Target, a [ribosomal protein bS18]-alanine N-acetyltransferase from unclassified Bacillota (possibly one domain of it): MIIRAMNEQDIDEVLLLEKELFTAPWNREHFLFELNENPFSLCLVGTVNDRIIAASCAWIIYDRAEISTIGVHKSHQRKGYARTMLDKIHRHAAMNGVHQIFLEVRVSNQPAIALYESYGYKITKVRKNYYSDNHEDAYEMMAEVKKLVR

Starting design, a 92-residue minibinder: EEEEEKIFKQLAERFYSLLAKLAELGLDEIVEYFLEELEDIVSDDSDSIEQKIEKFAKLYFEILKFYRKYMHNNDGNDFVFFRPPHHEEIIE

A model of the two together, with the target as the first chain:
Amino acid sequence: MIIRAMNEQDIDEVLLLEKELFTAPWNREHFLFELNENPFSLCLVGTVNDRIIAASCAWIIYDRAEISTIGVHKSHQRKGYARTMLDKIHRHAAMNGVHQIFLEVRVSNQPAIALYESYGYKITKVRKNYYSDNHEDAYEMMAEVKKLVR
Amino acid sequence: EEEEEKIFKQLAERFYSLLAKLAELGLDEIVEYFLEELEDIVSDDSDSIEQKIEKFAKLYFEILKFYRKYMHNNDGNDFVFFRPPHHEEIIE
């Protein structure tokens, strides 16, 4: 899998990925905002045979970063690609001097929680009634960013 | 210190740009909420500039989450409670 920066020409293919992964996918306006209006955004795609099979967006400001979305195509899951996307995000954060990365995840999403824990994320707090669709709580999770060896 | 001032300025520019978008959408109570939160950060004399930047970055992430949630649910759903939008990661 080759990871590169997302651009506007990728959005149509990313939207197809979103529709396959989520019942409430991001739309074009979400991605256009991240690409054109949020200077603190890091949006990435992962490709195999020139096809987008993974996408992510993260926010990096000063010493703080947060993963806002990450997904891998169902036909390419369980191949370590989500960890590869996380590695790239953590490497960018380290290069920008960030020490900690945060994310939110549904308390019911045990597979995602297990992945994040195995990567080094820990639950730091509970956000009550965080998700609008079912009023589900979210775990806020945090991982420390490893310094790059030189 | 000069670097911290630049970061604070950039945060402020982006934060007010998002407030303007929310105001254009008629979300005046939400705009007031975020302005009050920023005033609380700015007016806390016990905080260093670095601590104010950390709090402001958190506030900026919250307005981003709210704006994203609004765009996601804009197809006829009313916002009853403040909730930032977020997609669940599905990783197996």
């Amino acid at each position: 899998m080759i990871i590169r920066a997302m651009n506007e020409q990728d959005i149509d293919e990313v939207l197809l990925l979103e529709k396959e992964l989520f019942t409430a996918p991001w739309n074009r306006e979400h991605f256009l905002f991240e690409l054109n209006e949020n200077p603190f955004s890091l949006c990435l795609v992962g490709t195999v045979n020139d096809r987008i099979i993974a996408a992510s967006c993260a926010w990096i400001i000063y010493d703080r970063a947060e993963i806002s979305t990450i997904g891998v195509h169902k036909s390419h899951q369980r191949k370590g690609y989500a960890r590869t996307m996380l590695d790239k995000i953590h490497r960018h954060a380290a290069m920008n001097g960030v020490h900690q990365i945060f994310l939110e995840v549904r308390v019911s999403n045990q597979p995602a929680i297990a992945l994040y824990e195995s990567y080094g994320y820990k639950i730091t707090k509970v956000r009550k009634n965080y998700y609008s669709d079912n009023h589900e709580d979210a775990y806020e999770m945090m991982a420390e960013v490893k310094k790059l060896v030189r | 210190e000069e670097e911290e001032e630049k970061i604070f300025k950039q945060l402020a520019e982006r934060f007010y740009s998002l407030l303007a978008k929310l105001a254009e959408l008629g979300l005046d109570e939400i705009v007031e909420y975020f302005l009050e939160e920023l005033e609380d950060i700015v007016s806390d004399d016990s905080d260093s500039i670095e601590q104010k930047i950390e709090k402001f970055a958190k506030l900026y992430f919250e307005i981003l989450k709210f704006y994203r949630k609004y765009m996601h649910n804009n197809d006829g759903n009313d916002f009853v409670f403040f909730r930032p939008p977020h997609h669940e990661e599905i990783i197996e």

The site combined the target's hydrophobic F33, F40, W59, I61 and Y62 with acidic residues such as E37, E66 and E104. The binder met it with helices 1 and 3. All structures and effects on binding here came from computation, not experiment. Each variant was built on the best design so far, the incumbent, and compared with it.

The first variant paired R83→Y with E92→Y in the binder's tail. R83 had grazed target K128 and N129, while E92 had no stable partner. Predicted affinity stayed about level. Neither tyrosine settled onto the target, so the added aromatic surface apparently went unused, and the starting design remained the incumbent.

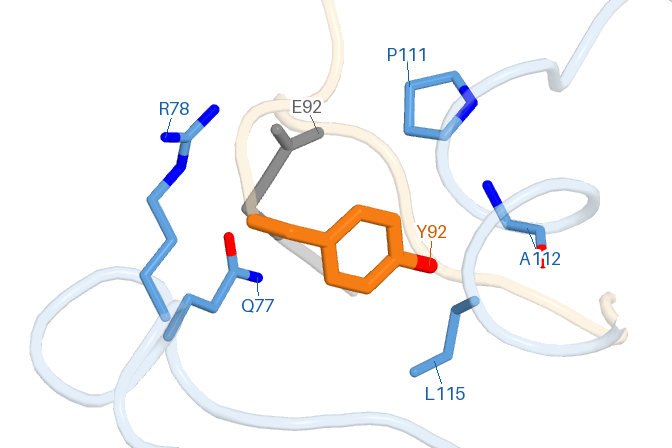
E92→Y, with the old side chain in gray, the new one in orange, and target Q77, R78, P111, A112 and L115 in blue. Throughout, dashed lines are the polar contacts of just the one model drawn; the discussion ignores those that don't recur across predictions.

E89→N neutralized another tail residue that lacked a lasting contact. No real change in affinity was expected, and the swap was dropped. The binder shifted, but the asparagine was as unengaged as the glutamate.

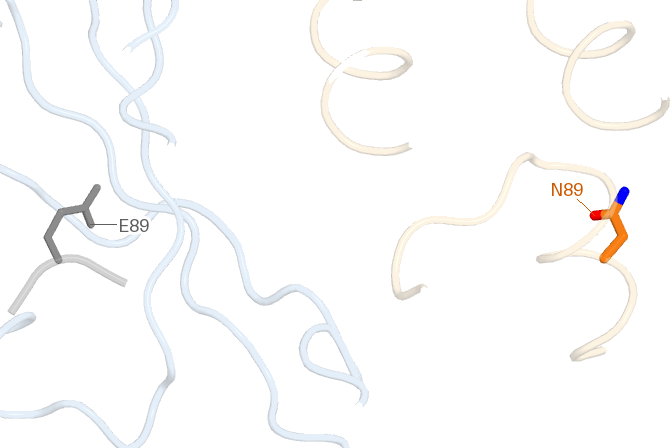
E89→N, with the old binder overlaid on the new pose and no target residue near enough to draw.

F61→L and L64→I came together in helix 3, where F61 had rested against target W59, I61, R64 and E66, and L64 against target F33 and W59. The pair was expected to reduce affinity sharply and was rejected. No reliable pose emerged. Leucine may have filled the space poorly, or β-branched isoleucine may have fitted the helix badly, but the effects could not be separated.

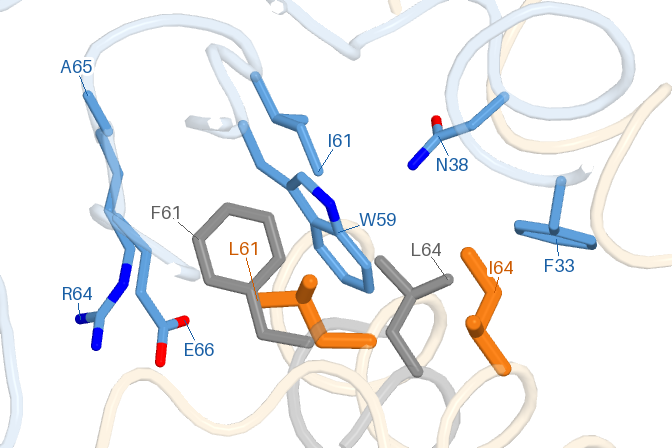
F61→L and L64→I beside target F33, W59, I61, R64 and E66.

E89→R reversed the charge of the unattached tail glutamate. Modelled affinity hardly moved, so the incumbent stood. The arginine found no steady partner. Elsewhere, binder R14 gained a salt bridge to target E37, while binder N73 lost its hydrogen bond to target S132.

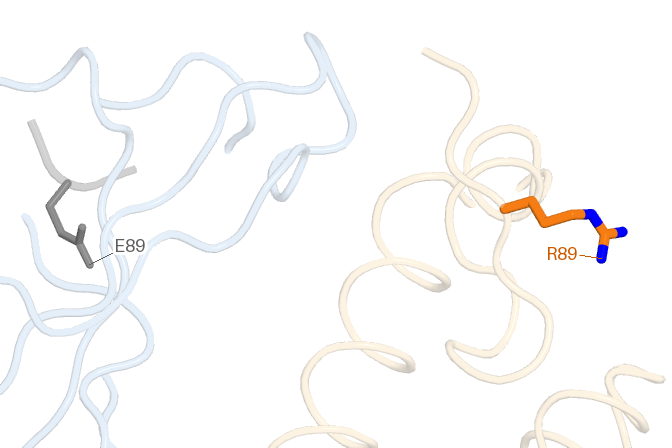
E89→R, with the old binder superimposed on the new pose and no target residue in range.

E62→P and K69→P replaced a glutamate bridged to target R127 and a lysine that brushed target S132. This variant was expected to reduce affinity and was not kept. It could not be placed confidently on the target. Proline lacks the backbone NH needed for helical hydrogen bonding, so the swaps plausibly distorted helix 3 besides removing the salt bridge.

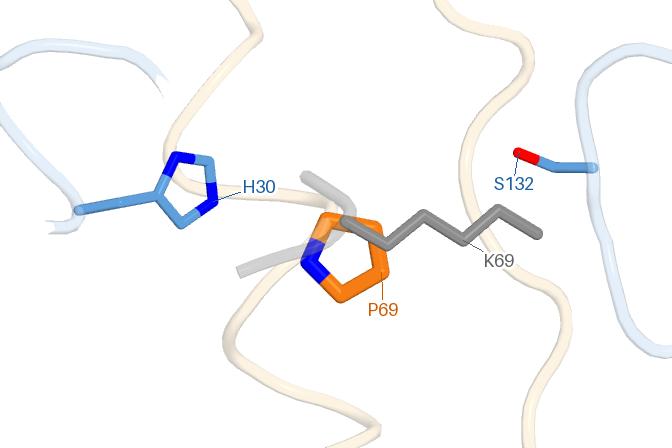
K69→P near target H30 and S132.

F61→M, made alone, exchanged the ring lying against target W59, I61, R64 and E66. It was expected to enhance affinity greatly and gave a new incumbent. Methionine kept those neighbors and also reached target A65. In the shifted pose, binder E54 met target Y62 and D63, although the contacts with target A24 and S132 from binder H72 and N73 were lost. A flexible, unbranched chain probably followed this surface better than a rigid ring.

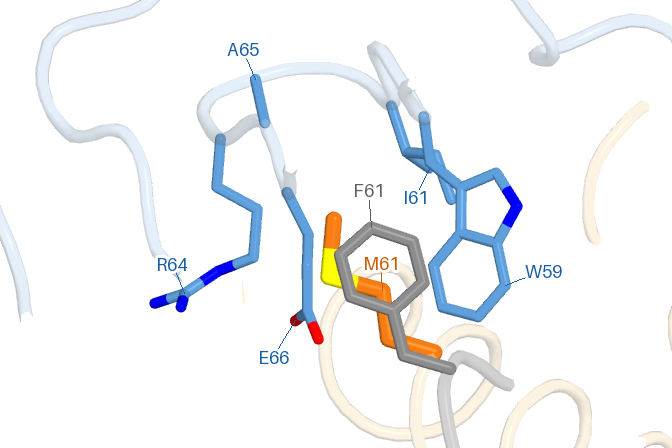
F61→M among target W59, I61, R64, A65 and E66.

Next came Y67→I and K69→H. The tyrosine had leaned on target F33, and the lysine had skimmed target S132. Together they were expected to enhance affinity, and both were carried forward. I67 stayed on target F33, while H69 only grazed target Y130. Binder K65 and R68 gained salt bridges to target E140 and E104, respectively, as hydrogen bonds to target E37 and N38 disappeared. Better charge pairing in the new pose may explain the gain, though neither swap could be credited alone.

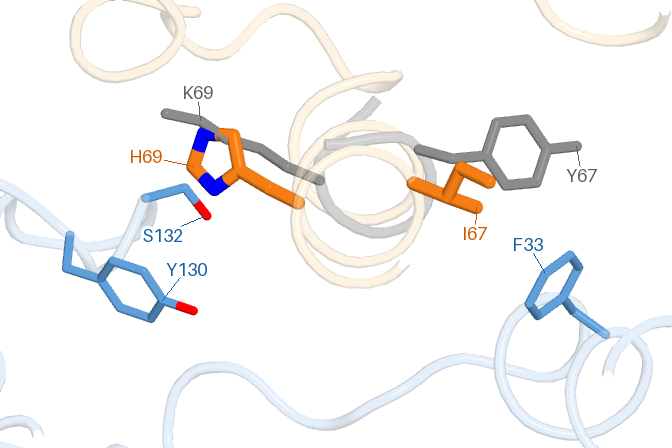
Y67→I and K69→H with target F33, Y130 and S132.

L18→Y, L64→A and M71→R all changed residues touching target F33. L64 had also reached target N38 and W59, and M71 target E29 and H30. A large reduction in affinity was expected, so the incumbent stayed. Y18 still met target F33, but A64 retained only target W59, and R71 scarcely reached target E29. Binder R68 also lost polar links to target H30, E104 and Y130. Thinner hydrophobic cover around target F33 was a likely cause.

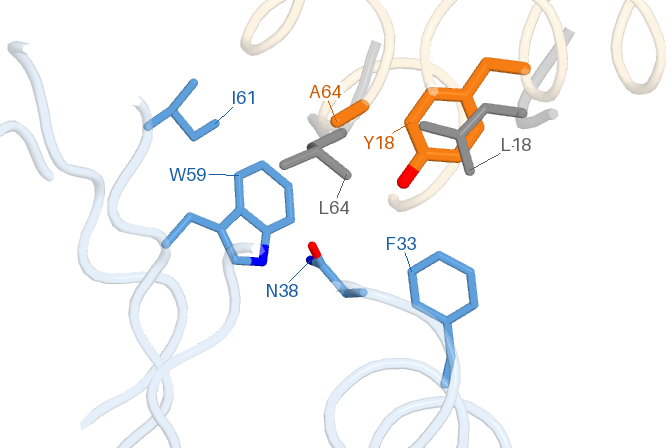
L64→A and L18→Y with target F33, N38, W59 and I61.

A57→G removed a methyl group nestled against target I61 and R64. The swap was expected to reduce affinity strongly and was discarded. Glycine made only glancing contact with either residue, and binder E54 came away from target Y62 and D63. New polar links between binder R14 and target E37 evidently did not compensate. The methyl probably filled a small gap, and glycine may also have loosened the helix.

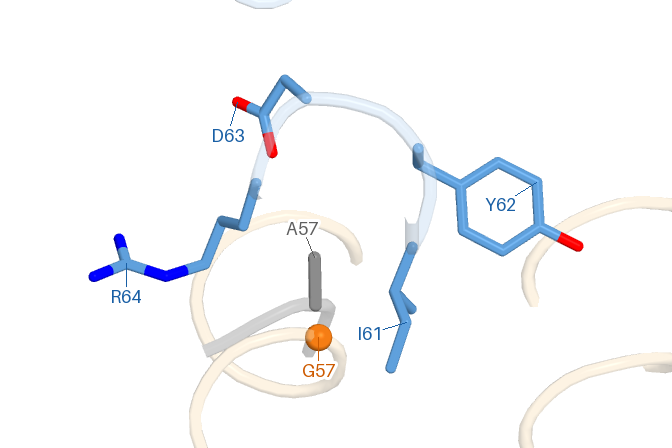
A57→G next to target I61, Y62, D63 and R64.

Q10→H, I67→L and E89→L altered residues that now lay against target F40, F33 and K125, respectively. Affinity was predicted to be much the same, and none was retained. H10 and L67 kept their predecessors' partners, while L89 had no lasting contact. Changes elsewhere may have cancelled out: binder K21 reached target F33, for example, but binder K65 lost its bridge to target E140.

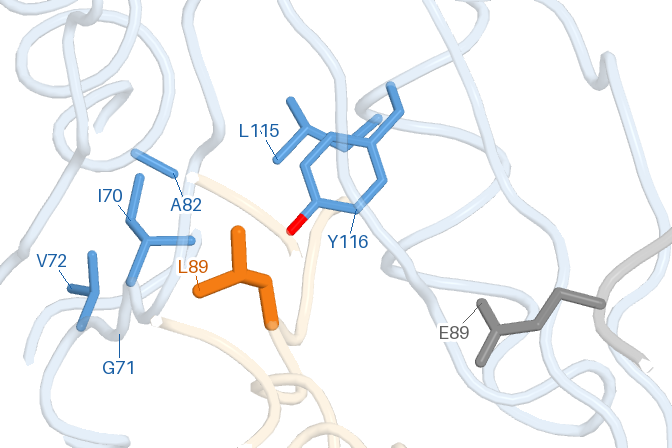
E89→L, with the old binder overlaid on the new pose, and target I70, G71, V72, A82, L115 and Y116.

Another variant combined K21→I, L64→E and F81→L. K21 had formed a salt bridge with target E37, L64 had sat among target F33, N38 and W59, and F81 had touched target Y130. Expected affinity was greatly reduced, and the variant was set aside. With no trustworthy pose, the cause was uncertain. Putting a carboxylate between aromatic rings was probably costly, though the lost salt bridge or phenyl ring could have contributed.

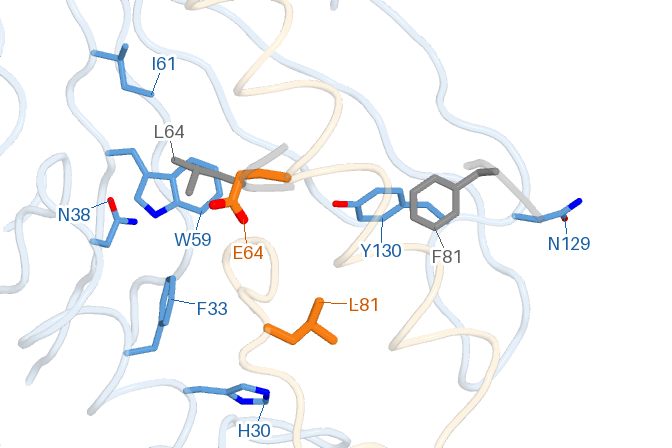
L64→E and F81→L with target residues including F33, N38, W59 and Y130.

I53→V shortened a side chain resting on target Y62. This left predicted affinity essentially unchanged, and the incumbent kept isoleucine. Valine still reached the ring, and binder E4 gained packing and a hydrogen bond there, so the missing carbon seemed dispensable.

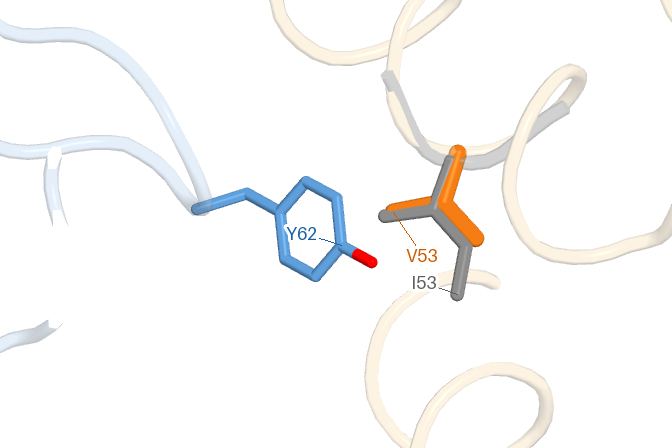
I53→V beside target Y62.

L64→A returned alongside N77→T and F81→M. L64 had contacted target F33, N38 and W59, F81 had met target Y130, and N77 had no regular partner. The set was expected to reduce affinity substantially and was rejected. A64 again held only target W59, neither T77 nor M81 engaged, and binder A57 lost contact with target I61. Both variants containing L64→A fared similarly, suggesting that leucine's bulk mattered, although neither isolated it.

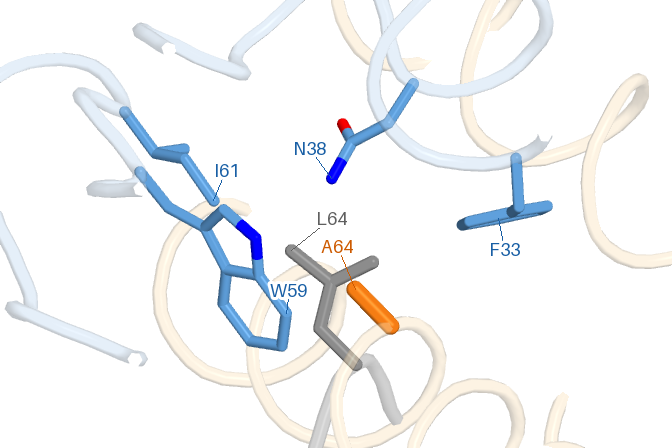
L64→A facing target F33, N38, W59 and I61.

I53→L, M71→I and I91→E followed. I53 had lain on target Y62, M71 on target E29, H30 and F33, and I91 had just brushed target V126. These swaps were expected to enhance affinity, and all entered the incumbent. L53 kept target Y62, I71 kept target E29 and H30, and E91 had no stable contact. Binder L11 also settled against target I61. Improved seating of the helices was possible, but the contacts gave no clear explanation.

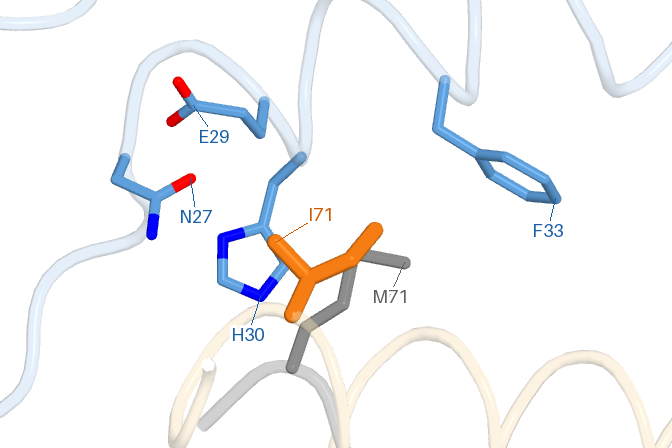
M71→I with target N27, E29, H30 and F33.

I7→D, E91→D and E92→I changed a residue touching target Y62 and two unattached tail residues. No appreciable effect on affinity was expected, and the incumbent was unchanged. D7 hardly reached target Y62 and both tail positions stayed free, suggesting that the contact from position 7 was peripheral.

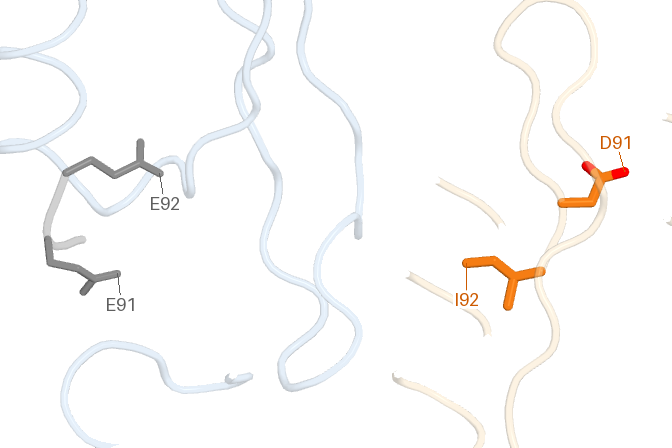
E92→I and E91→D, with the old binder superimposed on the new pose and no target residue close enough to show.

L18→M replaced the helix 1 leucine lying against target F33. It was expected to reduce affinity, so leucine stayed. Methionine touched the same ring, leaving the result unexplained by contacts alone. Its more flexible chain may have cost more to immobilize without adding packing.

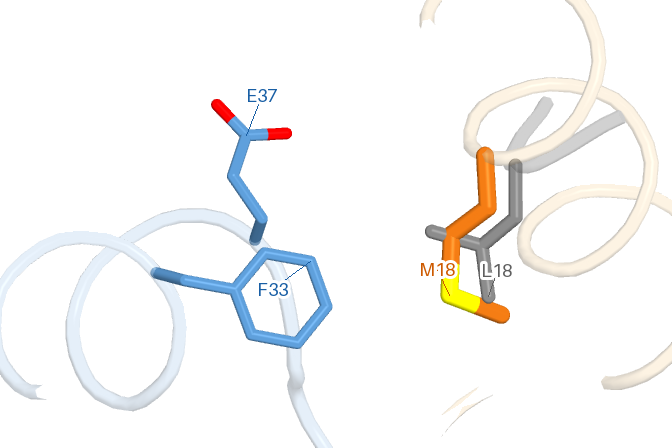
L18→M near target F33 and E37.

Y60→V and H72→Q exchanged a tyrosine on target F40 and I61 and a histidine on target A24 and H30. The pair was expected to enhance affinity, and both swaps were adopted. V60 preserved the tyrosine's partners, while Q72 lay against target H30 and made backbone hydrogen bonds with it and target P25. Binder L18 now reached target F40, and binder K21 pressed against target F33 and E37, although binder L11 and E54 lost some packing. The smaller valine may have let helix 1 settle differently, or glutamine may have anchored the end of helix 3.

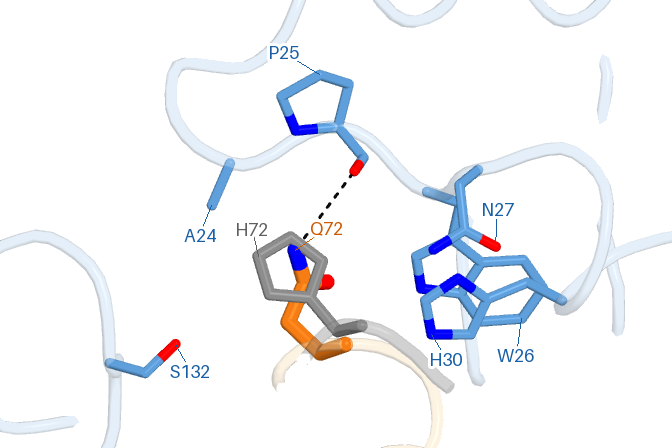
H72→Q with target A24, P25, W26, N27, H30 and S132.

That variant was the overall best, with a confidently modelled interface and greatly enhanced expected affinity relative to the start. It carried I53→L, Y60→V, F61→M, Y67→I, K69→H, M71→I, H72→Q and I91→E.

Final design: EEEEEKIFKQLAERFYSLLAKLAELGLDEIVEYFLEELEDIVSDDSDSIEQKLEKFAKLVMEILKFIRHYIQNNDGNDFVFFRPPHHEEIEE

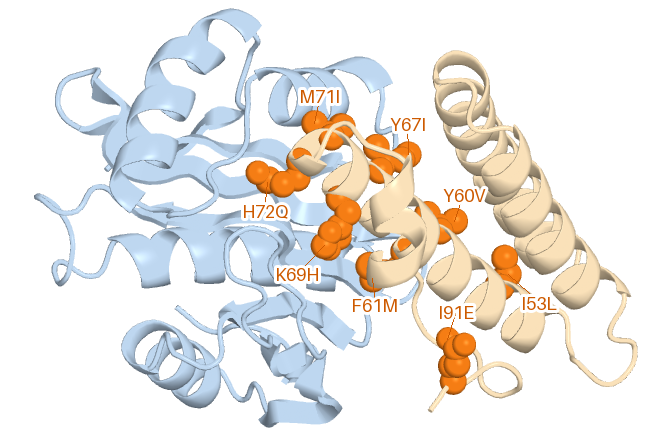
The final complex, with the target in pale blue, the binder in pale orange, and side chains that differ from the start as orange spheres.

For this target, the predictions favored an aliphatic face on binder helix 3. The clearest evidence, from single swaps, supported alanine at 57 against target I61 and R64, methionine at 61 across target W59 to E66, and, on helix 1, leucine at 18 against target F33. Combined swaps supported leucine at 64 between target F33 and W59, aliphatic residues at 53, 60, 67 and 71, and a hydrogen-bonding glutamine at 72. Around that face, binder K65 and R68 paired with target E66 and E104, and binder K21 with target E37, though these charges were never tested alone.

The predictions disfavored glycine at 57, methionine at 18, prolines within helix 3, and every combination that replaced binder L64. Swaps confined to the tail offered no predicted gain.